Designing a nanobody against a thiamine-binding protein domain

How does a nanobody hold on to a surface built mostly from helices and crowded with charges? That is the problem posed by this site on a thiamine-binding protein domain-containing protein. Acidic and basic side chains lie among a few small hydrophobic ones, and any polar group the binder covers gives up water and needs a partner in return. Every structure and every verdict on binding here comes from computation, with no experimental measurement behind it.

The target sequence is: MVLLEFSMSPLGKSESVGKYVARSLDIVDKSGVAYRLNPMGTVLEGEWHDVMAVVEQCYARMKKDCNRISCSIKIDYRKGHSGRLSSKVQSVERRLKRSVRT

The starting nanobody is: QVQLQESGGGLVQPGGSLRLSCAASGTFSNILLIGWYRQAPGKERELVASIISTGRAKYAESVEGRFTISRDNVKNTLYLQMNSLKPEDTAMYYCRDFIDDSWGQGTQVTVSS

Predicted complex (target, then binder):
């Protein structure tokens, strides 16, 4: 299991960026891979080949109608760990004795 | 462009089984996410199941445990095995390629006694 954070957007699209991002999020949701949305990107949790396939799907779709694409990917692997999309927030909430907004 | 053709629909009794097929033709190199939708009379089209190129699948809650989506990447064919069919499963079933945003023509599934 890995965490993969990615942000993918077209360059040279001033007013329509939202539709491209929303289309990528629909792909992420339909993939069945666990995910969490952030203001700066999307975090996936899954096996290496599953998370990489989701990113490839987003790219393949965007490439069909966008001439230039920027994508950042960060991967975090920790042996023997899963459910990490929420575990850091839960640890902070336990120490703070209250809920935090995610 | 991808062209999609569904088959395998029909009339079946409650508790029965059907296997739907979706043959994809045309440019096949990049069918990455594909799935089944259904539309009952008077209702909106809804996602039934989807599958990515690695075989990981997502199911609608109403069909989980009864339906199994699978794909053959060599034949470029998508399958939906439908078991324990109920009258509420009656619908036109469509396959959809999310990358080209392509739809098939549909195959009718009717579950009645």
């Amino acid at each position: 299991m890995v965490l993969l954070e990615f942000s993918m957007s077209p360059l040279g699209k001033s007013e329509s960026v939202g539709k491209y991002v929303a289309r990528s999020l629909d792909i992420v949701d339909k993939s069945g891979v666990a995910y969490r949305l952030n203001p700066m990107g999307t975090v996936l949790e899954g096996e290496w080949h599953d998370v990489m396939a989701v990113v490839e799907q987003c790219y393949a779709r965007m490439k069909k109608d966008c001439n230039r694409i920027s994508c950042s990917i960060k991967i975090d692997y920790r042996k023997g760990h899963s459910g990490r999309l929420s575990s850091k927030v839960q640890s902070v909430e336990r120490r703070l004795k209250r809920s935090v907004r995610t | 462009q991808v062209q999609l053709q569904e088959s395998g629909g029909g009339l079946v009794q409650p508790g029965g089984s059907l296997r739907l097929s979706c043959a994809a033709s045309g440019t096949f190199s990049n069918i990455l996410l594909i799935g089944w939708y259904r539309q009952a009379p008077g209702k909106e089209r809804e996602l039934v199941a989807s599958i990515i190129s690695t075989g990981r699948a997502k199911y609608a809650e109403s069909v989980e445990g009864r339906f199994t989506i699978s794909r053959d990447n060599v034949k470029n064919t998508l399958y939906l095995q439908m078991n324990s069919l109920k009258p509420e499963d009656t619908a036109m079933y469509y396959c959809r390629d999310f990358i080209d945003d392509s739809w098939g023509q549909g195959t009718q599934v009717t579950v009645s006694s």

Residues are numbered sequentially along each chain, not by an antibody scheme. The site takes in one helix carrying target D26 to S31, a loop at G32 and V33, and another helix carrying H49 to K64. The nanobody meets it mainly with its three binding loops, CDR1, CDR2 and CDR3. Each design is compared with the baseline, the best design up to that point.

What does L32S do in the binder's CDR1? It is predicted to be helpful, and becomes the baseline. Leucine lies against target E56 and Q57, with a backbone hydrogen bond to Q57, whereas serine only grazes Q57. Elsewhere, binder I99 gains contact with target K64. The shorter side chain may let the loops settle differently, but the contacts do not clearly explain the gain.

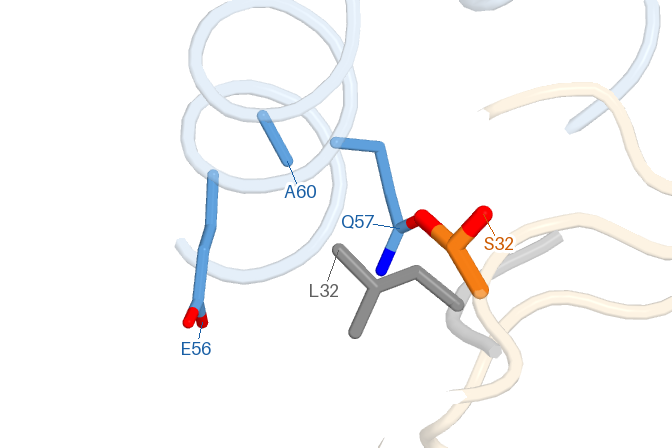
L32S is shown with target E56, Q57 and A60, with the old side chain in gray, the new one in orange and target residues in blue. Throughout, dashed lines are the polar contacts of just the one model drawn; only those that persist from model to model count as bonds in the text.

What happens when I52L in CDR2 is combined with I99T in CDR3? The pair is predicted to be helpful, and both mutations are carried forward. L52 keeps isoleucine's contact with target S31 and also reaches the hydrophobic V54. T99 stays against target A60, gives up K64 and hydrogen bonds to Q57. Binder L33 and D101 also pick up target S31 and R61, respectively. Both new side chains seem suited to their neighbors, and neither can be credited alone.

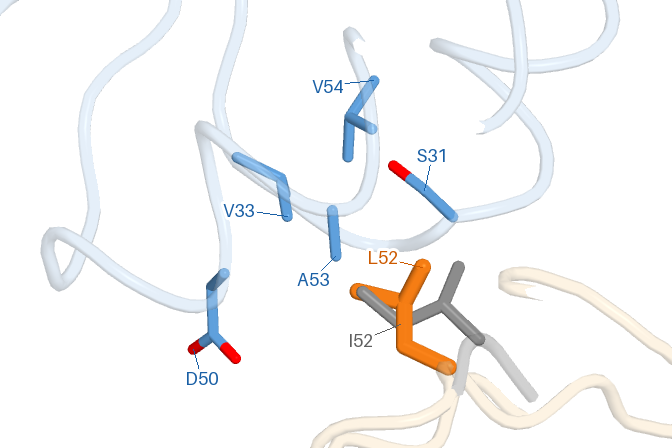
I52L is shown with target S31, V33, D50, A53 and V54.

How does S32N fare? The prediction is that it is harmless, with no real gain, so serine stays. In the current baseline, S32 rests on target Q57 and makes a backbone hydrogen bond to it. Asparagine keeps both and extends to A53 and E56. The cost of partly burying its polar amide may cancel the benefit of the extra contact.

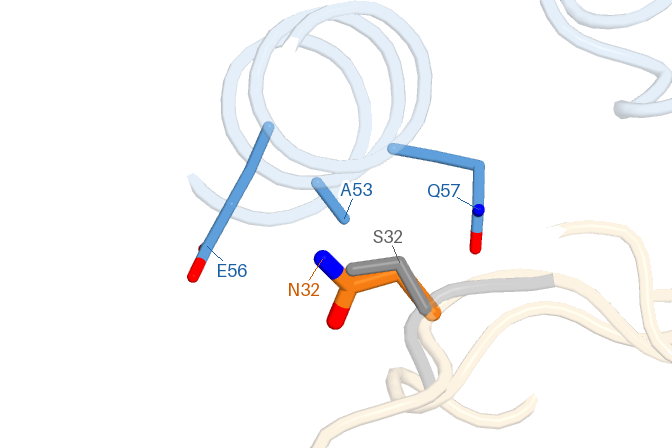
S32N is shown with target A53, E56 and Q57.

What about L52W in CDR2? This mutation is predicted to be very harmful, and leucine is kept. Leucine sits against target S31 and V54, but with tryptophan the complex cannot be modelled reliably, so there are no new contacts to read. The large indole ring probably lacks room between the helices.

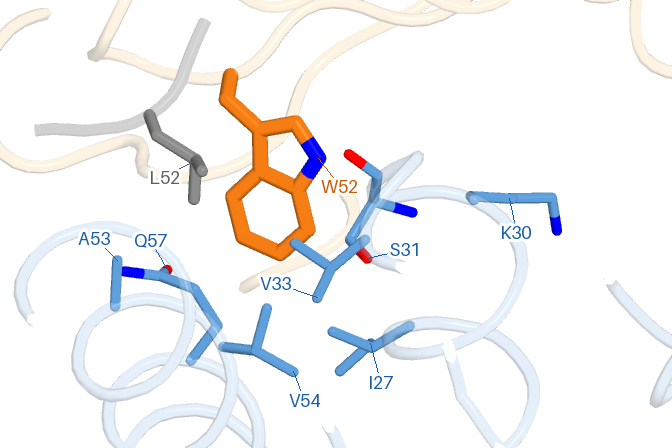
L52W is shown with target I27, K30, S31, V33, A53, V54 and Q57.

What is the effect of S32I? Isoleucine is predicted to be helpful and joins the baseline. Where serine meets only target Q57, it lies across A53, E56 and Q57, although the backbone hydrogen bond is lost. Its nonpolar surface plausibly suits the alanine methyl and the carbon stems of the other two residues. Hydrophobicity cannot be the whole explanation, since serine outdid leucine, so the shape given by branching near the backbone may matter too.

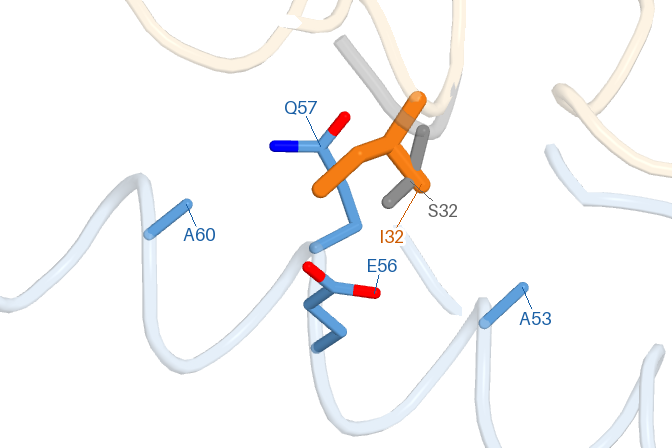
S32I is shown with target A53, E56, Q57 and A60.

How does the binder respond to T99N in CDR3? The swap is predicted to be harmless but no improvement, and threonine remains. Asparagine preserves the hydrogen bond to target Q57 while losing touch with A60, and binder D101 leaves target R61. This suggests that either small polar side chain can serve Q57, and that the two lost contacts contribute little.

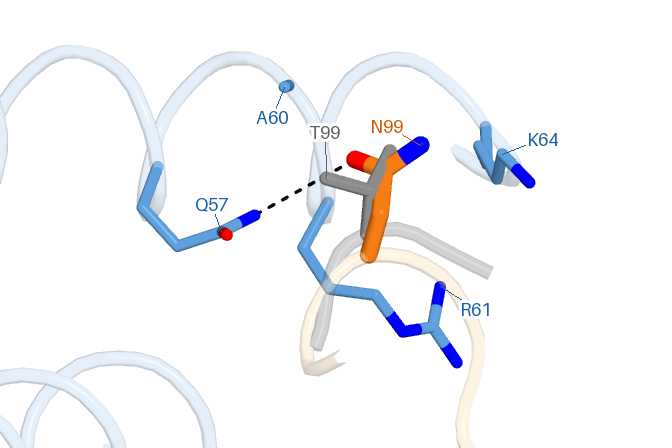
T99N is shown with target Q57, A60, R61 and K64.

What comes of making L52V and R56Q together in CDR2? They are predicted to be harmful, and neither is adopted. The shorter valine still touches target S31 but no longer reaches V54. Glutamine keeps arginine's contact with target G32 and the hydrogen bond to its backbone, yet loses D50, salt bridge included. Binder D101 also parts from target R61. A looser fit at either mutated position could be responsible.

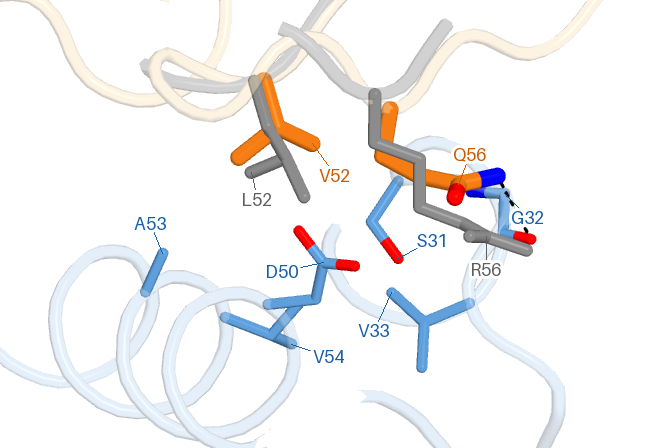
R56Q and L52V are shown with target S31, G32, V33, D50, A53 and V54.

And N30S in CDR1 with A57T in CDR2? This combination is predicted to be harmless, leaving the baseline as it is. Binder position 30 has no consistent contact with the target before or after, and position 57 goes from none to just brushing target G32. Both seem peripheral. The contacts of binder L52 with target V54 and binder D101 with target R61 disappear at no evident cost.

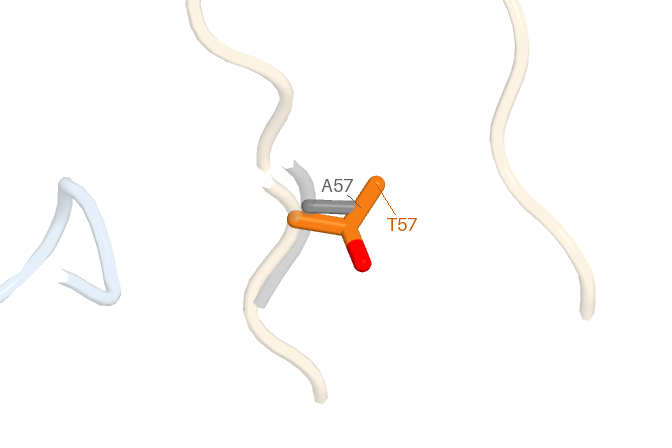
A57T is shown, with no target residue close enough to be drawn.

What does L33D do in CDR1? It is predicted to be severely harmful and is dropped. Leucine nestles against target K30, S31 and Q57, and its backbone hydrogen bonds to Q57. With aspartate, no dependable binding arrangement emerges. Despite the nearby lysine, a likely reason is that a carboxylate is costly to bury in a spot that leucine's nonpolar shape fits.

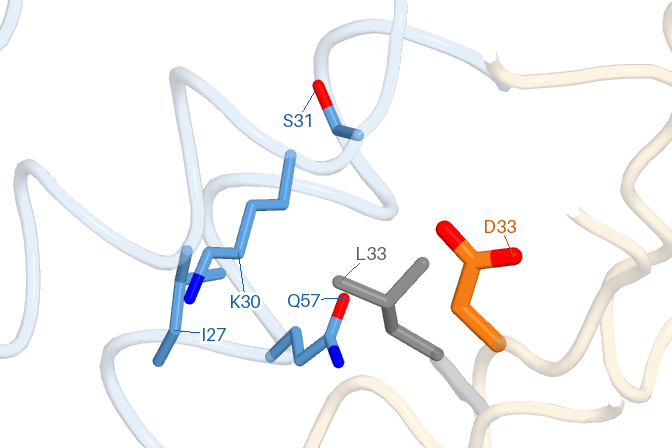
L33D is shown with target I27, K30, S31 and Q57.

How does L52F compare with the baseline? Phenylalanine is predicted to be very harmful, so L52 stays. The ring keeps target S31 and V54 and adds A53, but neighboring contacts suffer. Binder L33 loses target K30, T54 no longer presses against target D50, and R56 loses its hydrogen bond to the target G32 backbone. Together with the tryptophan result, this suggests that an aromatic ring here pushes the surrounding interface out of place.

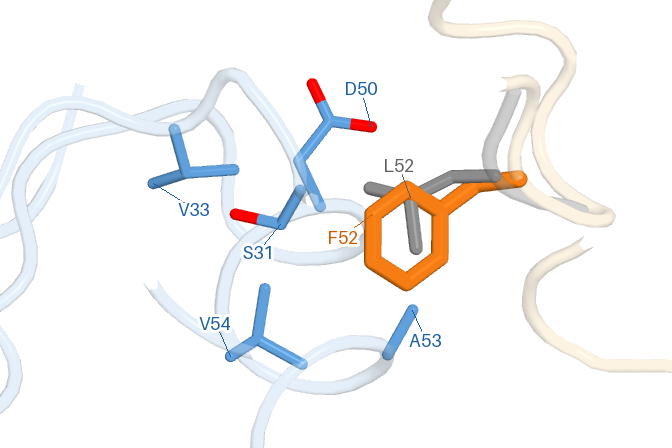
L52F is shown with target S31, V33, D50, A53 and V54.

What follows from F98V in CDR3? It is predicted to be strongly harmful, and is not kept. Phenylalanine spans target K30 and Q57, one on each helix, while valine reaches only K30. Binder T99 trades its hydrogen bond to Q57 and contact with A60 for packing against target I27, Q57 and R61. Binder R96 also loses the salt bridge it makes with target D26 in the baseline. The ring appears both to fill space and to hold CDR3 in position.

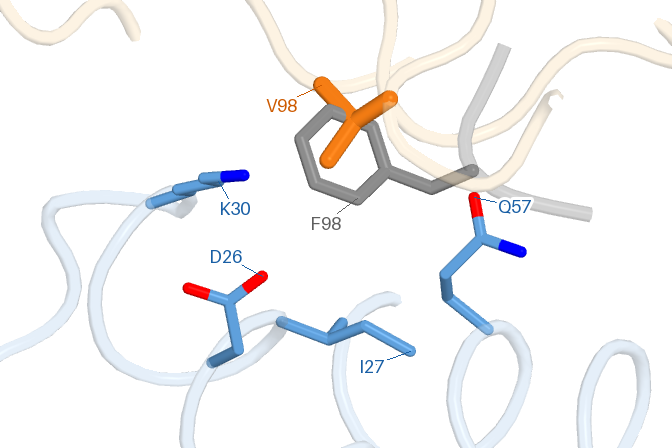
F98V is shown with target D26, I27, K30 and Q57.

What happens with D100Q, further along CDR3? This one is predicted to be harmless, and the baseline is unchanged. Aspartate's salt bridge with target K64 gives way to a glancing contact. Binder Y37 gains target K30 as L33 loses it, and D101 loses target R61. The salt bridge lies at the edge of the site, where water probably weakens its contribution.

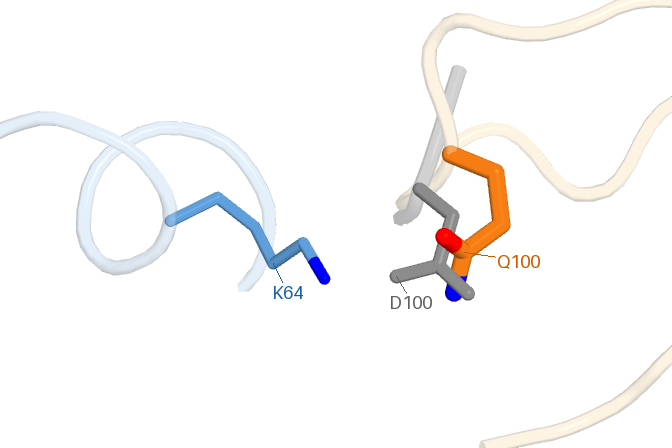
D100Q is shown with target K64.

Where does L33Y lead? It is predicted to be very harmful, and leucine is retained. Tyrosine keeps all of leucine's partners, adds target I27, and hydrogen bonds to the backbone of K30 and S31. Other contacts form too, including a hydrogen bond from binder Y37 to target K30. However, binder L52 loses target S31, and the salt bridges from binder K58 to target D29 and binder R96 to target D26 break. The larger ring may win its contacts by distorting the overall fit.

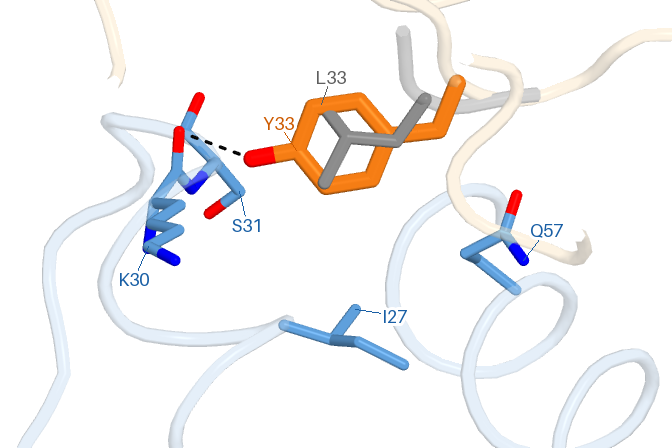
L33Y is shown with target I27, K30, S31 and Q57.

What does R56Y change in CDR2? Overall it is predicted to be harmless, and arginine stays. Tyrosine cannot make the salt bridge with target D50, but it still lies against D50 and G32, keeps the hydrogen bond to the G32 backbone and adds V33. Binder L52 shifts from target S31 to D50, and binder K58 gains S31 while losing its salt bridge with target D29. Covering this patch may matter more than carrying a positive charge.

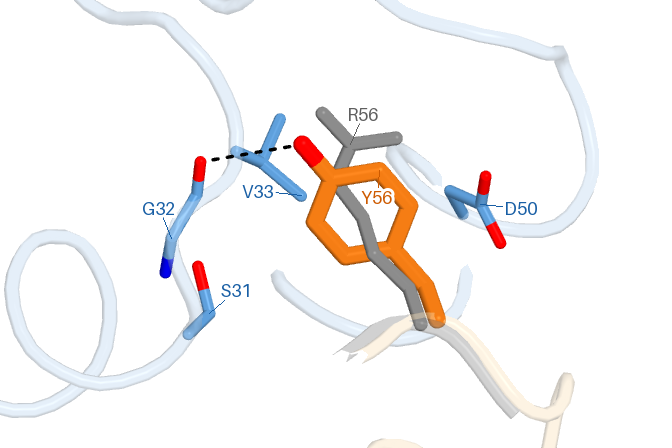
R56Y is shown with target S31, G32, V33 and D50.

How do L33V in CDR1 and T99E in CDR3 behave together? The two are predicted to be highly harmful and are discarded. Valine holds on to target Q57 but falls short of K30 and S31. Glutamate touches target A60 and K64, without a salt bridge, and forfeits threonine's hydrogen bond to Q57. Binder L52 exchanges target V54 for D50, and the salt bridges to target D26 and D29 are lost. An underfilled position 33 would fit the other results there, though the glutamate may share the blame.

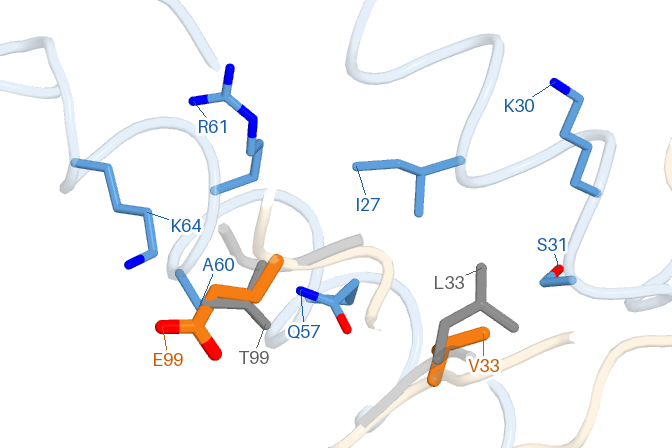
T99E and L33V are shown with target I27, K30, S31, Q57, A60, R61 and K64.

What about R96K in CDR3? Lysine is predicted to be harmless, with no advantage, so R96 remains. Arginine forms a salt bridge with target D26, whereas lysine, despite the same charge, finds no lasting contact. That bridge therefore seems dispensable, and its loss alone is unlikely to explain the harmful designs in which it also breaks.

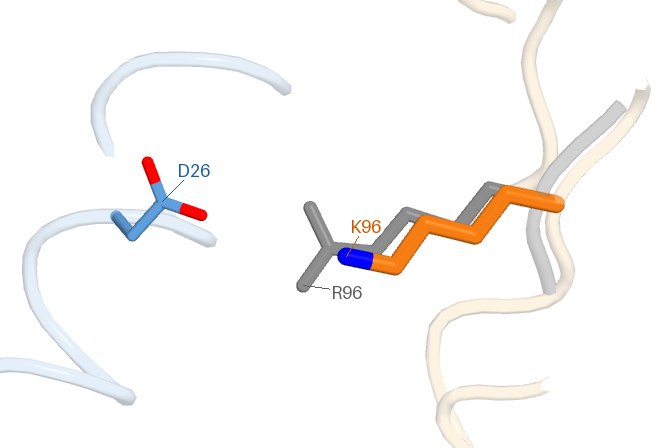
R96K is shown with target D26.

The best design overall carries L32I, I52L and I99T relative to the start. It is predicted to bind far better than the starting nanobody, and its interface is modelled with confidence.

Its sequence is: QVQLQESGGGLVQPGGSLRLSCAASGTFSNIILIGWYRQAPGKERELVASILSTGRAKYAESVEGRFTISRDNVKNTLYLQMNSLKPEDTAMYYCRDFTDDSWGQGTQVTVSS

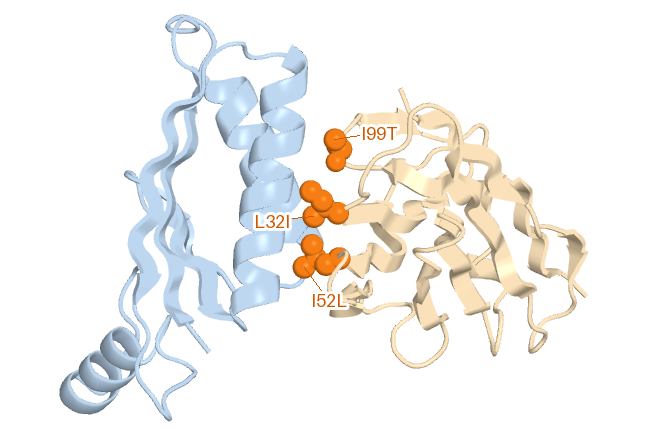
The whole final complex is shown with the target in pale blue, the binder in pale orange and the side chains that differ from the start as orange spheres.

So what does this target want from a binder? The predictions favor a closely fitted hydrophobic center: binder L33 against target K30, S31 and Q57, F98 spanning K30 and Q57, and L52 against S31 and V54. Beside these, they favor isoleucine at binder position 32, over target A53, E56 and Q57. Position 99 does well with a small, neutral hydrogen-bonding partner for Q57, and position 56 with arginine or tyrosine covering target G32 and D50. Binder L47, S50, T54 and K58 also contact the target but are never varied, so their individual importance is unknown.

The predictions argue against aromatic rings at binder position 52, aspartate or tyrosine at 33, and shrinking F98 to valine. Valine at 33 or 52, glutamine at 56 and glutamate at 99 are suspect, though each appears only in a paired change. The salt bridges made by binder R56, R96 and D100 can each be given up at little predicted cost, so the fit of the central side chains appears to count for more than the charge pairs around them.